Client: How does a nanobody grip a site where greasy leucine and aromatic side chains lie beside a strand whose polar backbone needs hydrogen-bond partners? My target is a PIN domain protein from Bacteroidota.

The target sequence is: MDKSYLLDTYALLCFLNGDEHLSSKARKAIADPQNRCFNSIASLWEIAVKIKIGKLGLQFDLQELSTHLAKNNIELLPIAFEHILETMDLEDQHRDPFDWIIIAQAKYEKLVIISKDGNFHKYQSIKLLW

The starting nanobody is: QLQLVESGGGLVQAGGSLRLSCTASGRTNGMGWFRQGPGKEREFVASINWNGDNIYYADSVKGRFTISRDNAKNTLYLQMNSLKSEDTAVYYCAKIGLVFYPNSPGDELGASVWGKGTRVTVSS

Consultant: It has to cover nonpolar surface without leaving buried polar groups unpaired. All structures and binding outcomes here are computed predictions, not measurements. Numbering is sequential along each chain, with no antibody scheme, and each round is compared with the parent sequence, the best design up to that point.

Client: Binder Phe100 lies against target Gly57, Leu58 and Gln59, pairing backbones with Gly57. Does Phe100His compromise binding?

Consultant: Yes, it is predicted to, so Phe100 stays. The variant has no reliable docked position. Histidine is smaller and more polar, and may cover this stretch less well.

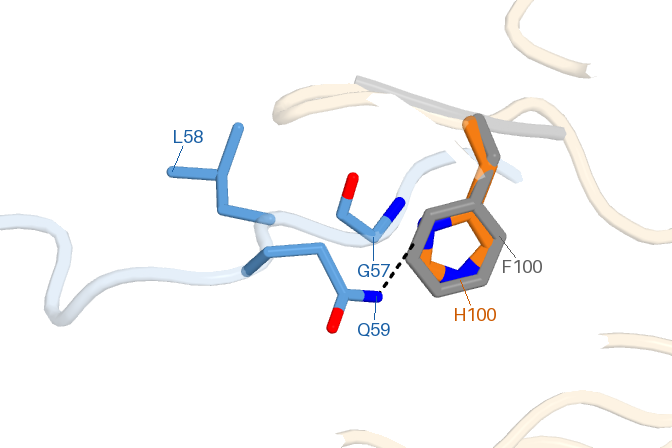
Phe100His beside target Gly57, Leu58 and Gln59, with the old side chain gray, the new one orange and target residues blue. The close-ups each come from a single predicted structure, whose polar contacts are dashed; the text goes by what most predictions agree on, which may be fewer bonds.

Client: Binder Val99 touches target Leu13, Leu16, Leu56 and Leu58, with a backbone hydrogen bond to Asn17. Binder Tyr101 touches target Leu56, and Pro105 has no steady partner. How would you describe the impact of Val99Phe + Tyr101Ala + Pro105Ser?

Consultant: Positive, by prediction, and this becomes the parent sequence. Phe99 keeps valine's contacts and adds target Phe60, while Ala101 only grazes target Lys55. The binder's Glu108 and Gly110 gain backbone hydrogen bonds to target Tyr10 and Asp19 respectively, and its Leu109 leaves target Cys14. The ring may fill the hydrophobic patch better, though this round cannot apportion credit.

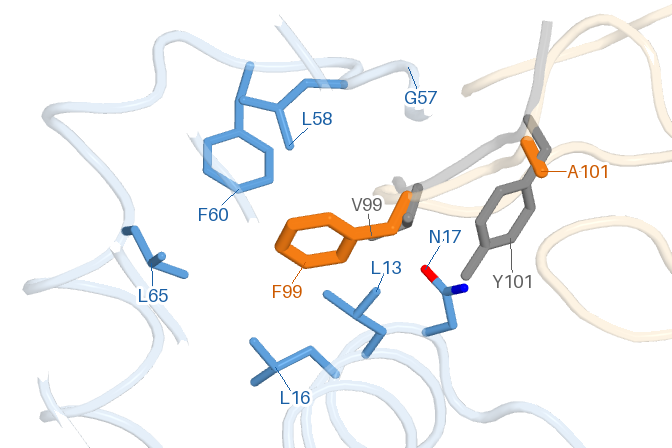
Val99Phe + Tyr101Ala with target Leu13, Leu16, Leu58 and Phe60.

Client: Should Phe99Gln, replacing that ring among the target's leucines and Phe60, go into affinity maturation?

Consultant: No; it seems to undermine predicted binding severely. No dependable pose emerges, probably because a polar amide suits these oily neighbours poorly.

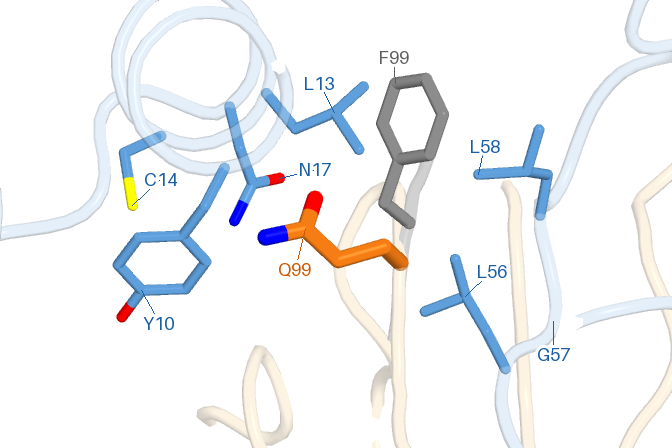
Phe99Gln with target Leu13, Asn17, Leu56 and Leu58.

Client: Binder Ile96 grazes target Gln59. Binder Leu98 touches target Phe60, and its backbone bonds to Asn17 and Gln59. Does Ile96Glu + Leu98Phe compromise binding?

Consultant: Yes, modelled binding is worse, and the pair is dropped. Both positions keep their contacts, and binder Pro102 adds one with target Gly57, so the contacts do not explain the decline.

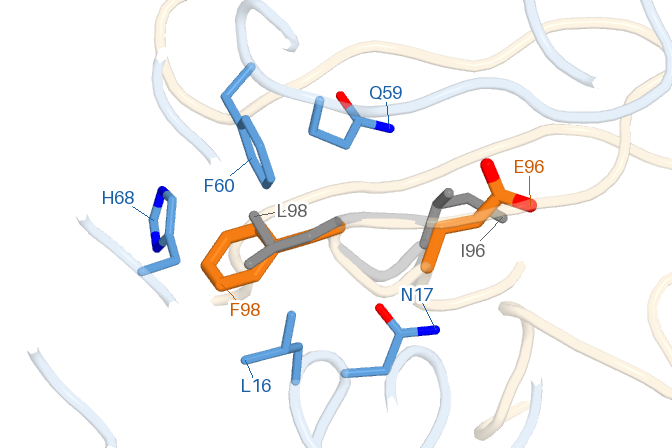
Ile96Glu + Leu98Phe with target Asn17, Gln59 and Phe60.

Client: Binder Gly97 brushes target Asn17 and Gln59, and Glu108 has its backbone bond to target Tyr10. What is the impact of Gly97Thr + Glu108Gln?

Consultant: Strongly negative, most likely, and no credible complex is predicted. Threonine might crowd a spot that glycine fits, but either replacement could be responsible.

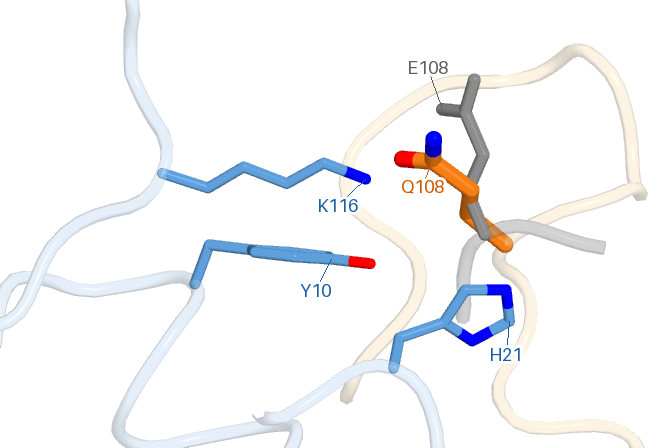
Glu108Gln, laid onto the earlier design's pose, with target Tyr10, His21 and Lys116.

Client: Binder Leu109 rests on target Leu13, and Gly110 bonds through its backbone to target Asp19. Should Leu109Asn + Gly110Arg go forward?

Consultant: No; expected binding falls sharply, and the nanobody's placement becomes uncertain. Losing a nonpolar contact, adding bulk at a glycine, or both could be the cause.

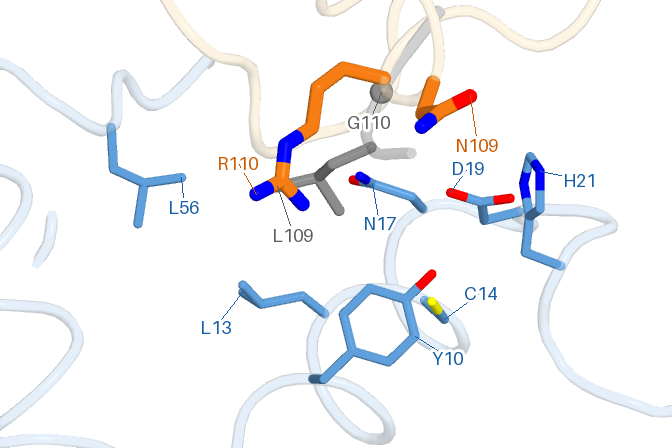
Leu109Asn + Gly110Arg with target Tyr10, Leu13 and Asp19.

Client: Binder Asn54 only skims target Leu58, Gln59 and Phe60. Does Asn54Arg compromise binding?

Consultant: No, it's a predicted improvement and joins the parent sequence. Arg54 lies against target Gln59, Phe60 and Asp61, forming a salt bridge with the aspartate. Its length and positive charge plausibly let it engage an acid that asparagine cannot.

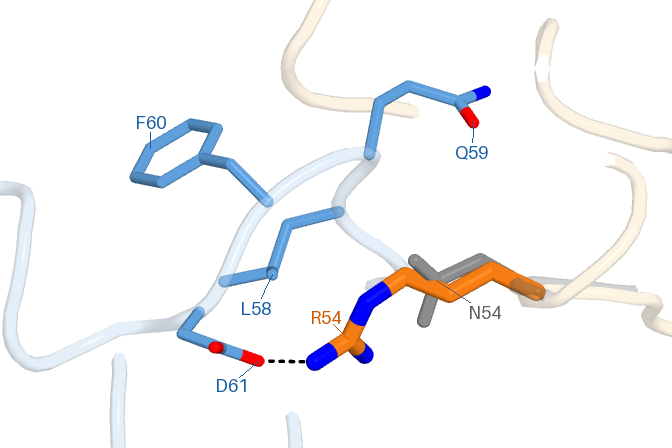
Asn54Arg with target Gln59, Phe60 and Asp61.

Client: Binder Gly30 and Gly97 both brush target Gln59, the latter also Asn17, while Phe99 occupies the hydrophobic patch. How would you describe Gly30Asn + Gly97Ala + Phe99Leu?

Consultant: Very negative in the predictions, with no trustworthy pose to inspect. Two glycines gain side chains as the ring disappears, so the cause cannot be singled out.

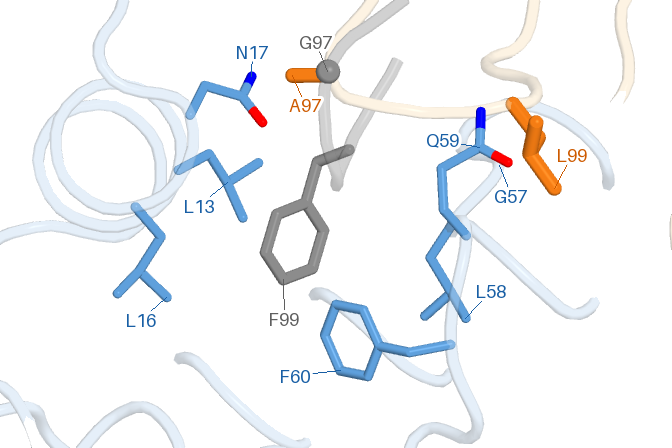
Gly97Ala + Phe99Leu, laid onto the earlier design's pose, with target Leu13, Asn17, Gln59 and Phe60.

Client: Should Gly30Gln + Phe99Ile + Glu108Gln go into maturation? Those binder residues meet target Gln59, the hydrophobic patch and Tyr10, respectively.

Consultant: No; it seems to weaken computed binding greatly, and docking is unresolved. Keeping position 99 nonpolar is not enough in this combination, although isoleucine itself may not be to blame.

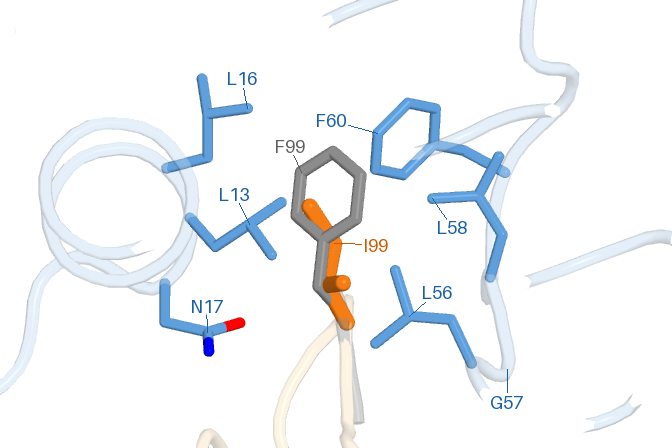
Phe99Ile with target Leu13, Leu16, Leu56, Leu58 and Phe60.

Client: Binder Gly110 now sits lightly against target Asn17 and Asp19. Does Gly110His compromise binding?

Consultant: Yes, the predicted loss is large. His110 makes only glancing contact with target Asp19, which hardly explains such a drop. Perhaps the binder loop needs glycine's small size or backbone freedom, which would also fit the result with arginine there.

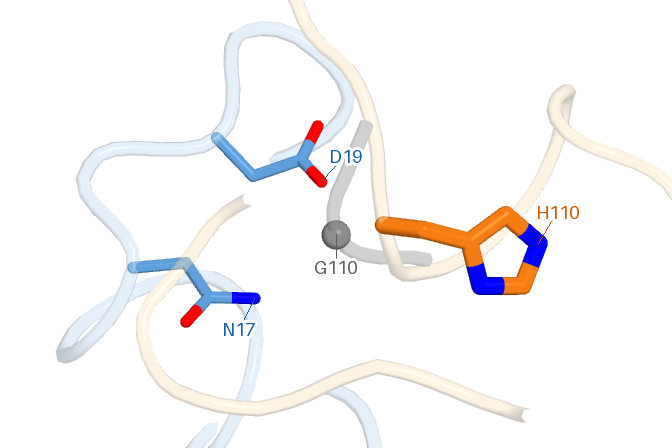
Gly110His with target Asn17 and Asp19.

Client: What is the impact of Phe99Val, restoring the starting residue where the ring touches the target's leucines and Phe60?

Consultant: Negative, the predictions suggest, so Phe99 stays. Val99 retains most partners, here including target Phe60, but loses Leu16, and binder Phe100 loses target Leu58. This isolates a benefit of phenylalanine, probably from filling the patch more fully and supporting its neighbour.

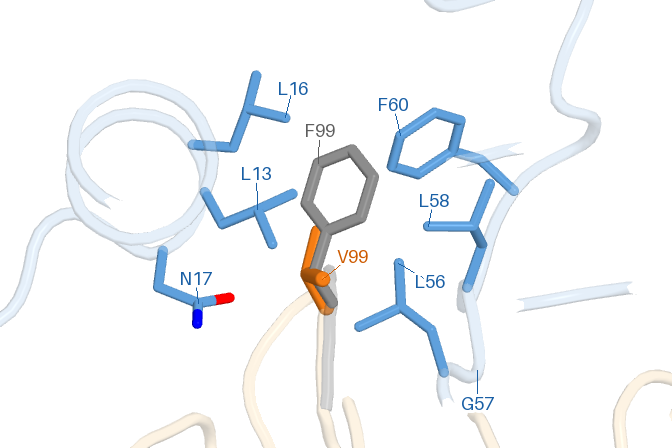
Phe99Val with target Leu13, Leu16, Leu58 and Phe60.

Client: Binder Pro102 rests against target Lys55 and Leu56. Should Pro102Leu go into maturation?

Consultant: Yes; it seems to boost predicted binding and enters the parent sequence. Leu102 spans target Gly54, Lys55, Leu56 and Gly57, and pairs backbones with Lys55. Proline lacks a backbone NH, so leucine may supply a missing hydrogen-bond donor as well as broader packing.

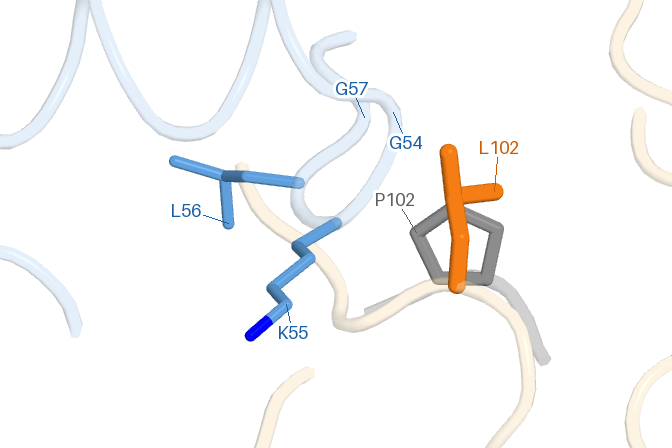
Pro102Leu with target Gly54, Lys55, Leu56 and Gly57.

Client: Binder Asn49 touches target Gln59, Phe99 fills the patch, and Leu109 meets target Tyr10 and Leu13. Does Asn49Ile + Phe99Gln + Leu109Met compromise binding?

Consultant: Yes, heavily, as modelled, and no convincing complex forms. Phe99Gln is damaging alone and could account for this, so we learn little about the other replacements.

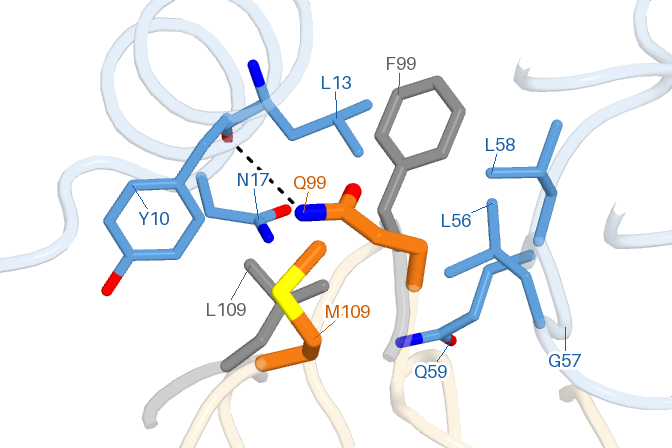
Phe99Gln + Leu109Met with target Tyr10, Leu13, Leu56 and Leu58.

Client: Binder Trp50 has no consistent target contact. How would you describe the impact of Trp50Arg?

Consultant: Negligible, most likely; predicted binding is about level, and the parent sequence stands. Arg50 just reaches target Gln59, while binder Arg54 loses a hydrogen bond to the backbone of target Phe60. Position 50 appears peripheral.

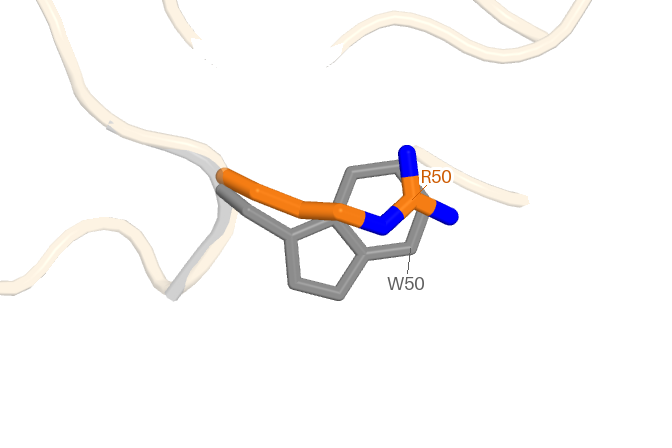
Trp50Arg, with no target residue close enough to be drawn.

Client: Binder Asn51 also lacks a steady partner on the target. Should Asn51Asp go forward?

Consultant: Optional; computed binding seems unaffected, and it is not adopted. Asp51 finds no lasting contact either, which may be why the charge is tolerated. The same Arg54 hydrogen bond disappears, again at no evident cost.

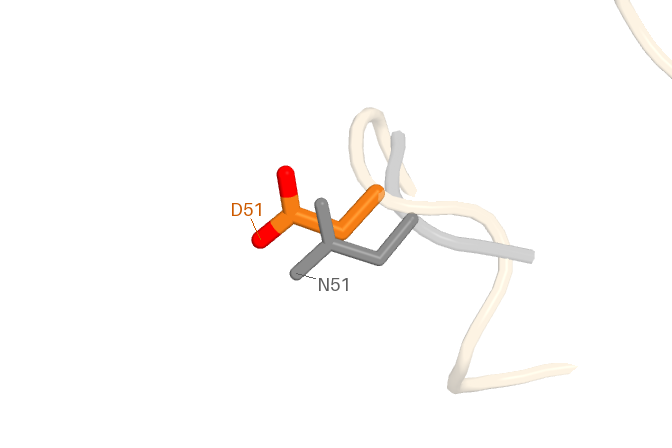
Asn51Asp, with no target residue near enough to show.

Client: With Arg54 and Leu102 in the parent sequence, Phe99 still contacts the target's leucines and Phe60. Does Phe99Gln alone compromise binding here?

Consultant: Yes, predicted binding is again far worse, with no settled pose. The gains elsewhere apparently cannot offset a polar residue in this patch.

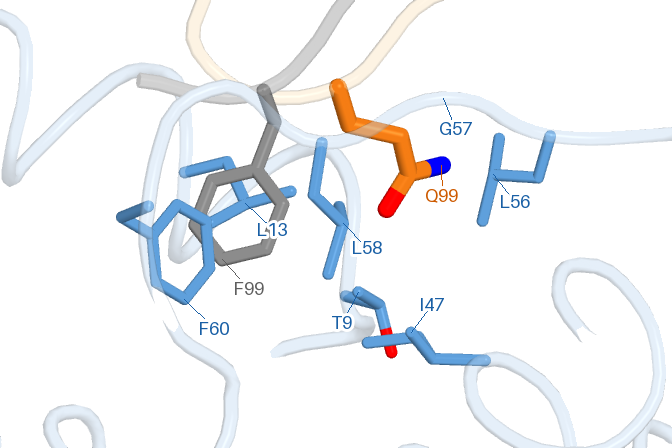
Phe99Gln with target Leu13, Ile47, Leu56, Leu58 and Phe60.

Client: Binder Thr28 has no stable target contact, and Ile96 grazes target Gln59. What is the impact of Thr28Val + Ile96Leu?

Consultant: Positive, as predicted by the modelling, and both are kept. Val28 still has no steady partner, but Leu96 makes a backbone hydrogen bond to target Gln59. Binder Asn103 gains a bond to the backbone of target Gly54, while Arg54 loses its packing against target Asp61 but keeps the salt bridge. Leucine may help seat the loop, though neither replacement is tested alone.

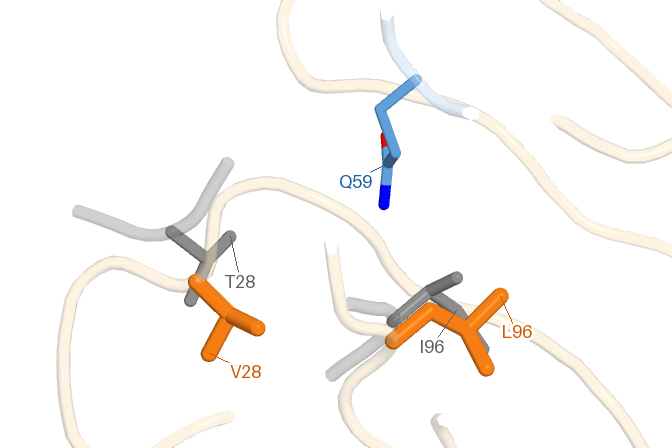
Thr28Val + Ile96Leu with target Gln59.

Client: Besides that salt bridge, binder Arg54 touches target Gln59 and Phe60. Binder Gly97 now has a backbone bond to target Gln59, and Leu102 covers target Gly54 through Gly57. Should Arg54Leu + Gly97Asp + Leu102Thr go into maturation?

Consultant: No; it seems to undermine modelled binding badly. Leu54 keeps the packing without the salt bridge. Asp97 keeps its backbone bond and contacts target Asn17, but sits near the likewise negative Asp19. Thr102 hydrogen-bonds to target Gly54 and Lys55 but loses leucine's packing. Binder Gly30 gains a backbone bond to target Gln59, while binder Asn103 and Leu109 lose their contacts with target Gly54 and Tyr10 respectively. Poorer charge matching and reduced packing probably both contribute.

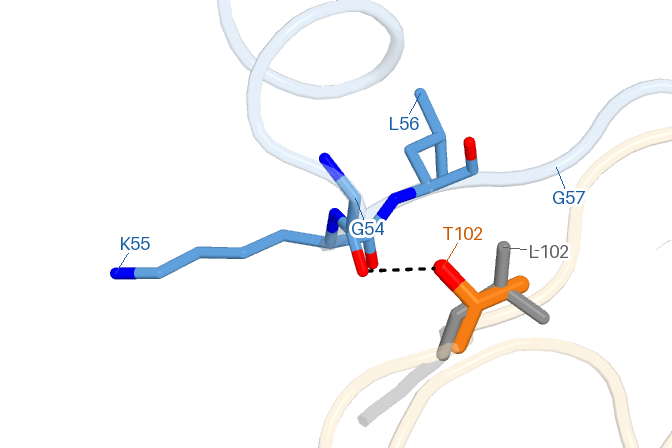
Leu102Thr with target Gly54, Lys55, Leu56 and Gly57.

Client: Which design comes out best overall?

Consultant: The one carrying Thr28Val + Asn54Arg + Ile96Leu + Val99Phe + Tyr101Ala + Pro102Leu + Pro105Ser. It is predicted to bind far better than the start, with a confidently modelled interface.

Its sequence is: QLQLVESGGGLVQAGGSLRLSCTASGRVNGMGWFRQGPGKEREFVASINWNGDRIYYADSVKGRFTISRDNAKNTLYLQMNSLKSEDTAVYYCAKLGLFFALNSSGDELGASVWGKGTRVTVSS

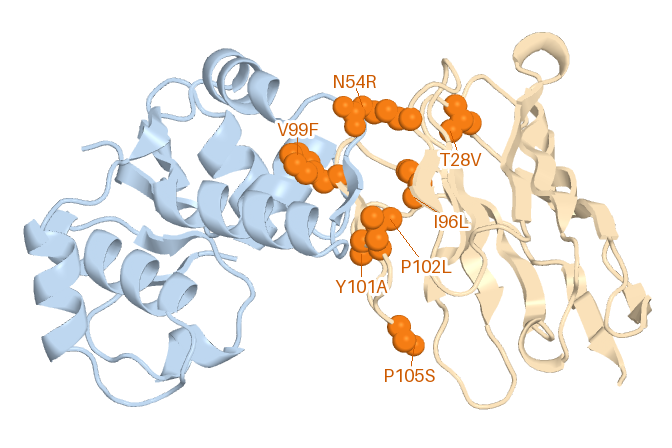
The whole final complex, with the target pale blue, the binder pale orange and side chains that differ from the start as orange spheres.

Client: So what does this target want from a binder?

Consultant: The predictions favor a large nonpolar side chain at binder position 99, with phenylalanine the best tried, against target Leu13, Leu16, Leu56, Leu58 and Phe60. Around it, the backbone of binder residues 96 to 100 bonds to target Asn17, Gly57 and Gln59. They also favor phenylalanine over histidine at 100, leucine at 102 for packing and backbone pairing, and a long, positive arginine at 54 facing target Asp61. Binder Tyr56, Leu98, Asn103 and Leu109 complete the interface, though no round isolates their contributions.

They disfavor glutamine at binder position 99, shrinking it to valine, and bulk at Gly110. Keeping Gly97 also looks prudent, especially avoiding an acid so near target Asp19, although that evidence comes only from combined replacements.